# Designing a minibinder against a Pseudomonas fimbrial adhesion protein

The target is a fimbrial-type adhesion domain-containing protein from Pseudomonas, and the sequence shown may represent a single domain.

Target sequence: MKKSLLTLPLGLTLTLAGQAAFAFTGTINFQGRIDSATCPIEVIDPVSGSVNGPVLIGFANTKQFTSIGDESAGKTFALKLTPGGGCVVPPGSTAATVTFSSVYGGVGPSDAYHGLKPLAGVAQGLGVAIKDSRGALIPNGDASRSYPISITDPSTLTFHAVYKSYLTAVTAGPAESDVNFTVNII

The binding site is made largely of loops, including Pro46 and Val47, Ile57 to Asn61, Asp70 to Gly74, and Asp132 to Gly135. Neighboring strands supply Thr76, Lys131 and Thr158 to His160, while Lys63 and Gln64 lie in a helix.

The binder is a 93-residue miniprotein that meets this surface with its first helix, the following loop and four strands.

Starting binder: MSEVLKELDKKIAMFNDGIRILSIQYAKNGNRFSALLERKEEDGKISYKVKIYSKFNDKEDVTTENFGEDEKDKAIDYLKKALKDFIEKVEKQ

This is the structural model for those sequences.
């Protein structure tokens, strides 16, 4: 039995795994629900405070995409973490990161954008790019920058979703996506 | 005040509080306006970029304006004026 692998030579690696153990996960898709058994995360419009099921990125026209890397105006959304009701944010926690993972695979440079749902006639040459509150791209599968959180009050983590081209030839069509997220408490 | 202009004012407040992206969309009678304002930092230099798409009576336009580090309010004012002017054109029909 290799204690170094099972224990990972740091009880501190359990601290890193403990950070993952404090990760709250959910999925926005059509196939069912994924619960955090203790901490629900709401997807909200940070301007109105309304709880949104889908994030409606809004309209875009192919004329907006003339060069690789062009973006639609997009939609700001937030993840709201509310302590209480069985949701315990560990004492001493100060921050969270969020990782977004593509359901339909990564597209664009280094697979950084989220692929679209493969509906008939789906738009080609673009994907969904997610940015943090400072406008930095959060690549598919990578953790965001840290957001401050409260252990007692609701915390709102603000993001922005855009359509972003990775081909010069963007075609019109359905542009739906499903993206999984994981909130990691630090 | 139009509901979209009230929404824009709230987003401007968020942008002034440290959110570095502001987007707004308006649509009426087949006319469309969408805009993205970003605070960008490249090589230690701060700039502001406003990209506007509009469709008015089937005529489409895409513009991009860049503003320097000390021109945040100018970028915000540019976006707000563009939206106000677009709403006025649409509402006059």
């Amino acid at each position: 039995m290799k204690k170094s692998l099972l224990t990972l030579p740091l009880g501190l690696t359990l601290t890193l795994a403990g950070q993952a153990a404090f990760a709250f996960t959910g999925t926005i898709n059509f196939q069912g629900r994924i619960d955090s058994a203790t901490c629900p995360i709401e997807v909200i419009d940070p301007v109105s405070g309304s709880v949104n099921g889908p994030v409606l990125i809004g309209f875009a026209n192919t004329k907006q995409f003339t060069s690789i890397g062009d973006e639609s105006a997009g939609k700001t959304f937030a993840l709201k973490l509310t302590p209480g009701g069985g949701c315990v944010v560990p004492p001493g926690s100060t921050a969270a990161t969020v990782t977004f993972s593509s359901v339909y695979g990564g597209v664009g440079p280094s697979d950084a954008y989220h692929g679209l749902k493969p509906l008939a006639g789906v738009a080609q040459g673009l994907g969904v790019a997610i940015k943090d509150s400072r406008g930095a791209l959060i690549p598919n599968g990578d953790a965001s920058r840290s957001y401050p959180i409260s252990i007692t009050d609701p915390s709102t983590l603000t993001f922005h979703a855009v359509y972003k081209s990775y081909l010069t030839a963007v075609t019109a069509g359905p542009a739906e996506s499903d993206v999984n997220f994981t909130v990691n408490i630090i | 005040m139009s509901e979209v202009l009230k929404e824009l004012d709230k987003k401007i407040a968020m942008f002034n509080d440290g959110i570095r992206i502001l987007s707004i969309q308006y649509a009426k009678n087949g006319n469309r306006f969408s805009a993205l304002l970003e605070r960008k930092e490249e090589d230690g230099k701060i700039s502001y970029k406003v990209k506007i798409y509009s469709k008015f009576n089937d005529k489409e336009d895409v513009t991009t304006e860049n503003f320097g580090e000390d021109e945040k309010d100018k970028a915000i004012d540019y976006l707000k004026k563009a939206l106000k002017d677009f709403i006025e054109k649409v509402e006059k029909q």

All structures and binding outcomes here come from computation, and none has been measured. Each mutant is built on the best design so far and compared with it. Substitutions always refer to the binder.

## I21E

I21E is expected to give a far weaker binder and is set aside. Binder Ile21, in the first strand, rests against target Lys131, Gly135 and His160. The mutant has no reliable docked structure. Although glutamate might seem a good partner for lysine, the likely lesson is that this sheltered position needs nonpolar packing and cannot repay the cost of burying a charge.

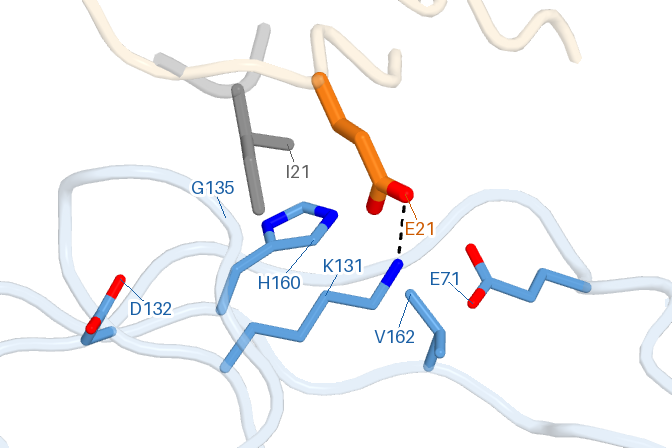
I21E near target Lys131, Gly135 and His160, with the old side chain in gray, the new one in orange and target residues in blue. The close-ups each come from a single predicted structure, whose polar contacts are dashed; the description keeps to bonds found in a majority of the models.

## S23R

S23R ranks far lower and is not kept. In the same strand, binder Ser23 lies against target Ala73 and hydrogen-bonds to the backbone of Gly74. The arginine mutant cannot be placed with confidence. A serine this close to the target's main chain probably leaves no room for a long, charged replacement.

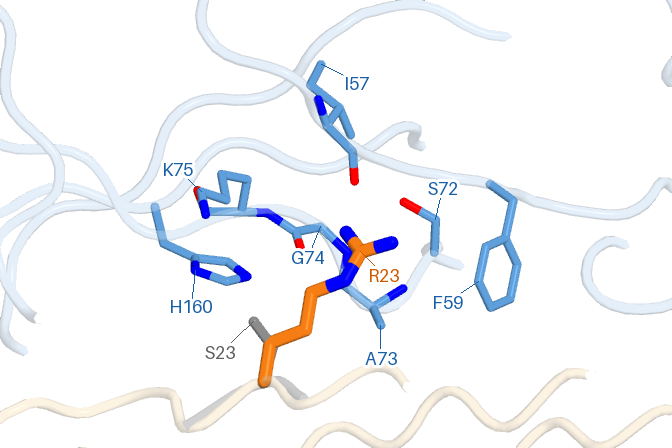
S23R laid onto the earlier design's pose, near target Ala73 and Gly74.

## Y53F

With Y53F, predicted affinity is far lower, so tyrosine stays. Binder Tyr53, in the third strand, packs against target Phe59, Asn61 and Gln64. Phenylalanine keeps the ring and removes only the hydroxyl, yet no convincing complex emerges. The hydroxyl may suit these polar neighbors, but the starting contacts do not explain so large an effect.

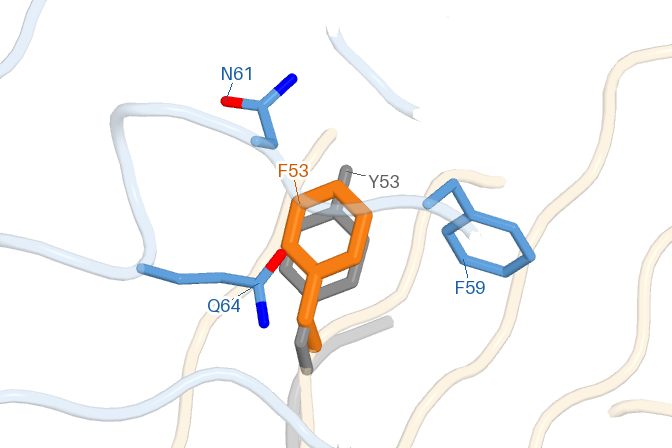
Y53F beside target Phe59, Asn61 and Gln64.

## K11P

K11P is predicted to diminish binding sharply and is discarded. Binder Lys11 leans on target Val47 from the first helix, and the mutant's placement is uncertain. Proline lacks the backbone NH needed for helical hydrogen bonding, so it plausibly distorts the helix that faces this target loop.

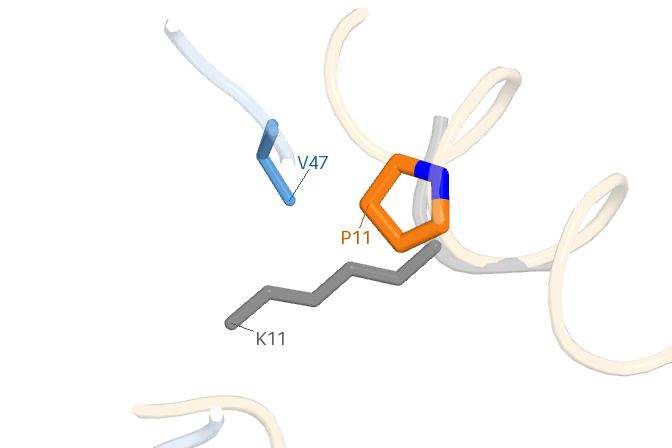
K11P laid onto the earlier design's pose, next to target Val47.

## R20Q+S23Y+A27Y+K51E

R20Q+S23Y+A27Y+K51E is computed to be highly unfavorable, and the starting design remains the best so far. Before the change, binder Arg20 contacts target Ser133 and Arg134, Ser23 sits against Ala73 and Gly74, Ala27 only grazes Phe59, and Lys51 hydrogen-bonds to the backbones of Gln64 and Glu71. The mutant yields no trustworthy pose. Crowding at position 23 would agree with S23R, and glutamate cannot donate the lysine's hydrogen bonds, but no single substitution can be blamed.

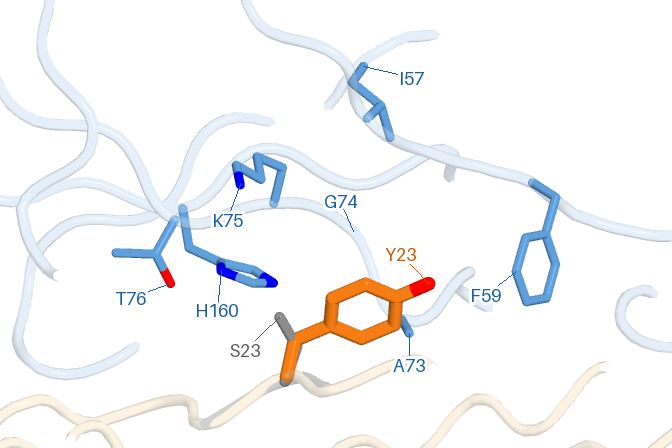
S23Y, one of this mutant's substitutions, laid onto the earlier design's pose near target Ala73, Gly74 and Lys75.

## R20A

R20A ranks higher and becomes the best design so far. Binder Arg20, in the loop before the first strand, makes a backbone-to-backbone hydrogen bond with target Ser133, but also brings its positive charge close to target Arg134. Alanine preserves the hydrogen bond and still touches Arg134. The gain probably comes from removing repulsion while keeping the useful contacts.

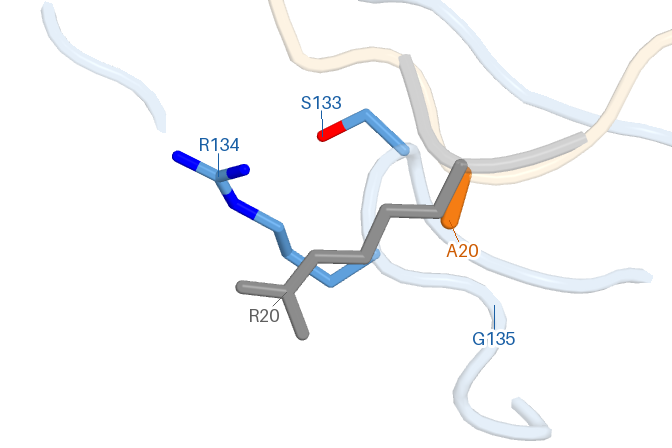
R20A near target Ser133, Arg134 and Gly135, with the old binder laid onto the new pose.

## I19F

I19F is predicted to boost binding and is carried forward. In the same loop, binder Ile19 packs only on target Thr158, whereas phenylalanine also reaches Thr76, Ser133 and Phe159. The broad ring appears to cover surface that isoleucine leaves unused. A salt bridge also forms between binder Glu41 and target Arg134, and may contribute.

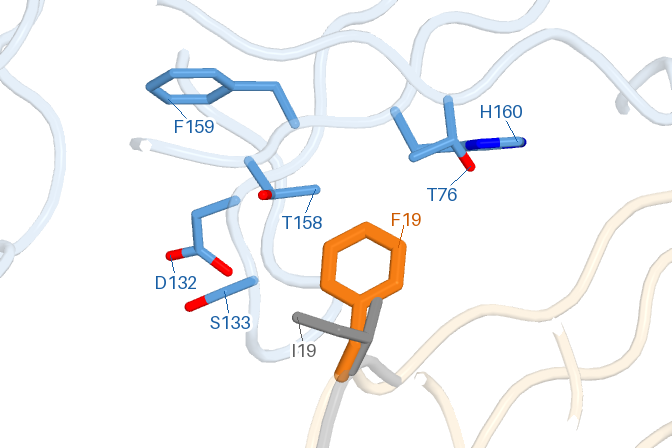
I19F among target Thr76, Ser133, Thr158 and Phe159.

## R32Q

Predicted affinity is higher with R32Q, which joins R20A and I19F in the best design so far. Binder Arg32, in the second strand, lies on target Phe59. Glutamine retains that packing and adds a hydrogen bond to target Asn61, suggesting that a shorter, neutral amide fits here better. Binder Lys51 also regains its hydrogen bond to the backbone of target Glu71.

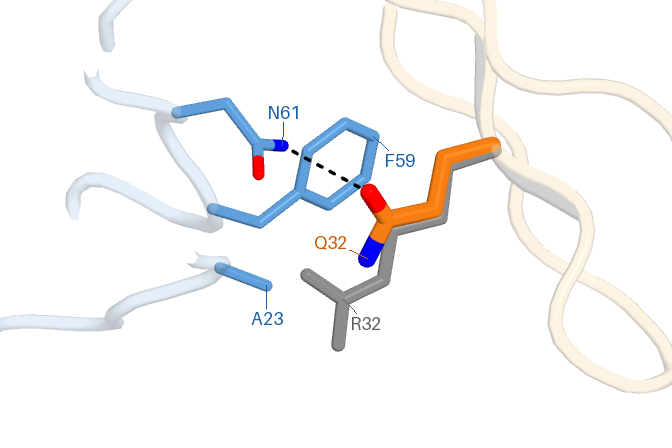
R32Q beside target Phe59 and Asn61.

## F19Y

F19Y is expected to be a weaker binder, so phenylalanine is retained. Binder Tyr19 packs on target Thr158 and hydrogen-bonds to it, but gives up the contacts Phe19 makes with Thr76, Ser133 and Phe159. Accommodating the hydroxyl seems to shift the ring, and the new hydrogen bond evidently does not compensate for the lost packing.

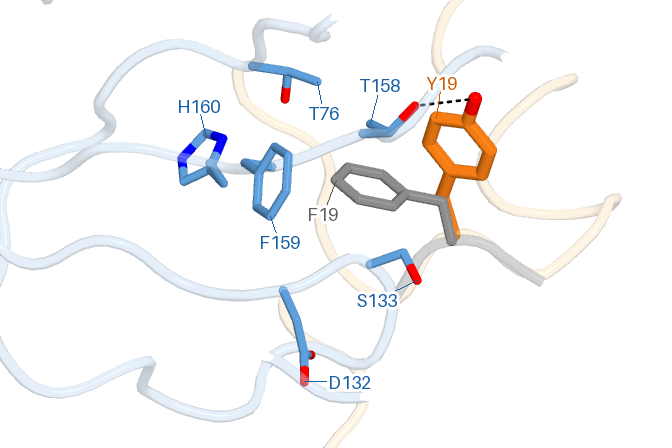
F19Y near target Thr76, Ser133, Thr158 and Phe159.

## L36K

L36K ranks about level with the best design so far and is not adopted. At this stage binder Leu36, in the second strand, packs on target Ala73. Lysine keeps that contact and adds a salt bridge to Glu71 and a hydrogen bond to the Ser72 backbone, but approaches the like charge of Lys131. Elsewhere, binder Phe19 gains contact with target His160, while binder Gln25 loses its hydrogen bond to Gly74. These gains and losses may simply cancel.

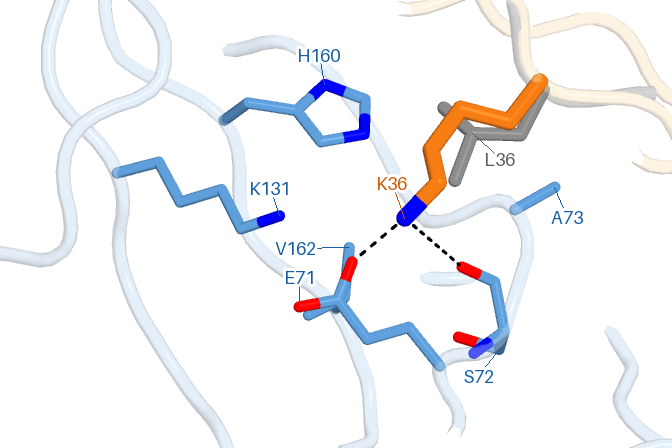
L36K near target Glu71, Ser72, Ala73 and Lys131.

## S34A

S34A leaves predicted affinity essentially unchanged, and serine stays in place. Both residues pack against target Phe59 from the binder's second strand. The serine hydroxyl has no hydrogen bond to the target, which may be why it is dispensable.

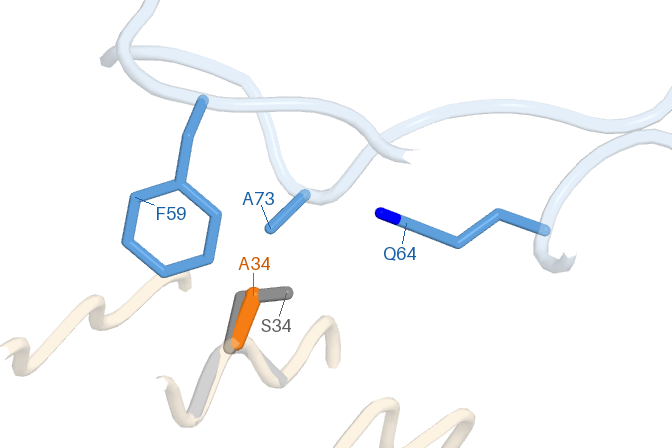
S34A near target Phe59, Gln64 and Ala73.

## F19D

F19D ranks far lower and is dropped. Binder Asp19 touches target His160, but the ring's packing on Thr76, Ser133, Thr158 and Phe159 is gone. The disturbance spreads: binder Ile21 leaves target Lys131 and Gly135, and binder Gln25 loses its hydrogen bond to Ile57, despite new contacts with target Gly74 and Glu71. Taken with isoleucine and tyrosine, this suggests that position 19 rewards broad nonpolar contact.

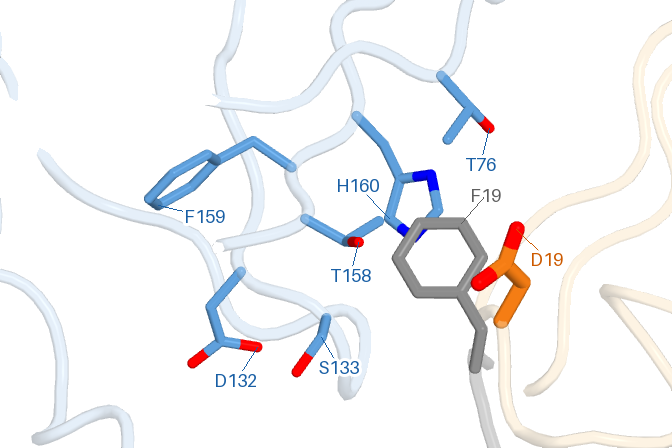
F19D near target Thr76, Thr158, Phe159 and His160.

## Q25R

Q25R is computed to be unfavorable and is not kept. From the first strand, binder Gln25 hydrogen-bonds to the backbones of target Ile57, Phe59 and Gly74. Arginine still packs on Gly58 and Phe59, as glutamine does, but loses the bond to Phe59. A glutamine side chain can both donate and accept hydrogen bonds, whereas arginine's only donates, which may explain the poorer match.

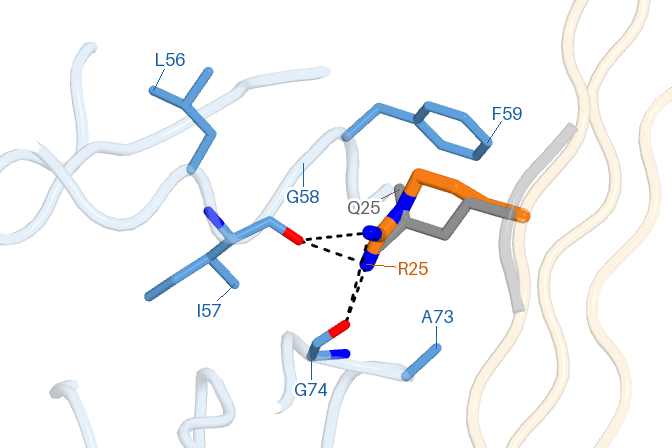
Q25R near target Ile57, Gly58, Phe59 and Gly74.

## D9E+K11M+M14I+S34A

D9E+K11M+M14I+S34A is expected to be a stronger binder and becomes the best design so far. Binder position 9 has no lasting target contact as either residue. Met11, Ile14 and Ala34 take over the packing on target Val47, Pro46 and Phe59, respectively. Binder Glu7 now touches Val47, Lys10 hydrogen-bonds to that valine's backbone, and Phe19 reaches target His160.

Because S34A alone is neutral, a better fit of the helix against the nonpolar Pro46 and Val47 is a reasonable inference. No individual substitution can be credited, however.

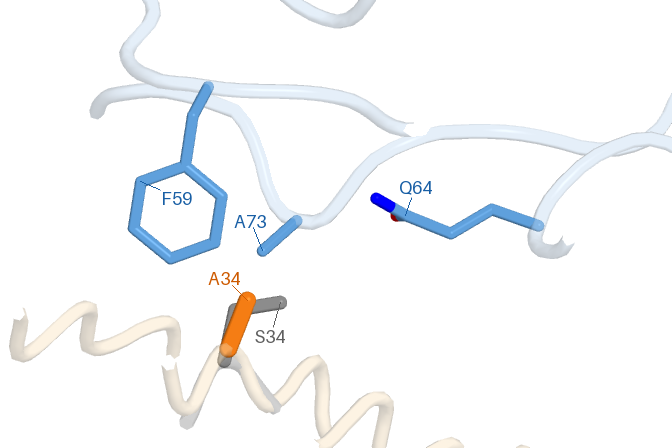
S34A, one of this mutant's substitutions, near target Phe59, Gln64 and Ala73.

## L36E

With L36E, predicted affinity is far lower, and leucine is retained. Binder Glu36 still packs on target Ala73 and gains a hydrogen bond to His160, but places a negative charge near Glu71. Binder Ser23 also trades its packing on Ala73 for a hydrogen bond to that residue's backbone. Since leucine and lysine are both tolerated, repulsion from Glu71 is the likeliest cause.

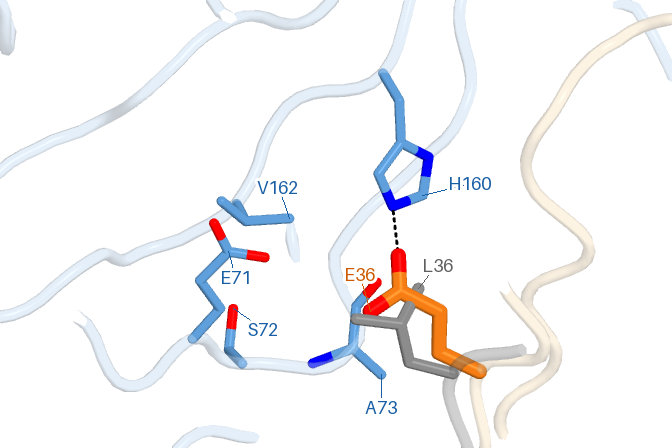
L36E near target Glu71, Ala73 and His160.

## The resulting design

The best design overall carries D9E+K11M+M14I+I19F+R20A+R32Q+S34A. It ranks far higher than the start, and its interface is predicted with confidence. Its Tyr53 hydrogen-bonds to target Asn61, which offers a possible role for the hydroxyl removed in Y53F.

Final binder: MSEVLKELEKMIAIFNDGFAILSIQYAKNGNQFAALLERKEEDGKISYKVKIYSKFNDKEDVTTENFGEDEKDKAIDYLKKALKDFIEKVEKQ

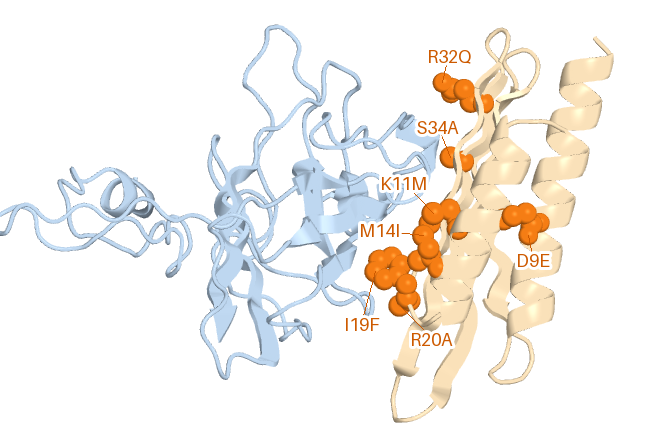
The final complex, with the target in pale blue, the binder in pale orange and side chains that differ from the start as orange spheres.

## What this target wants from a binder

The predictions favor nonpolar packing around target Thr158 to His160, supplied by phenylalanine at binder position 19 and isoleucine at 21. Between them, alanine at 20 keeps the backbone bond to Ser133 without repelling Arg134.

Around target Phe59, Asn61 and Gly74, they favor neutral hydrogen-bonding side chains: a small serine at 23, glutamines at 25 and 32, and tyrosine at 53. Position 34 accepts serine or alanine, and 36 accepts leucine or lysine. Methionine at 11 and isoleucine at 14 appear to suit target Val47 and Pro46, though they are supported only as part of a group.

The predictions argue against acidic residues at 19, 21 and 36, arginine at 20, 23 and 25, tyrosine in place of Phe19, phenylalanine in place of Tyr53, and proline at helical position 11. A new hydrogen bond is unlikely to help if it costs packing or brings like charges together.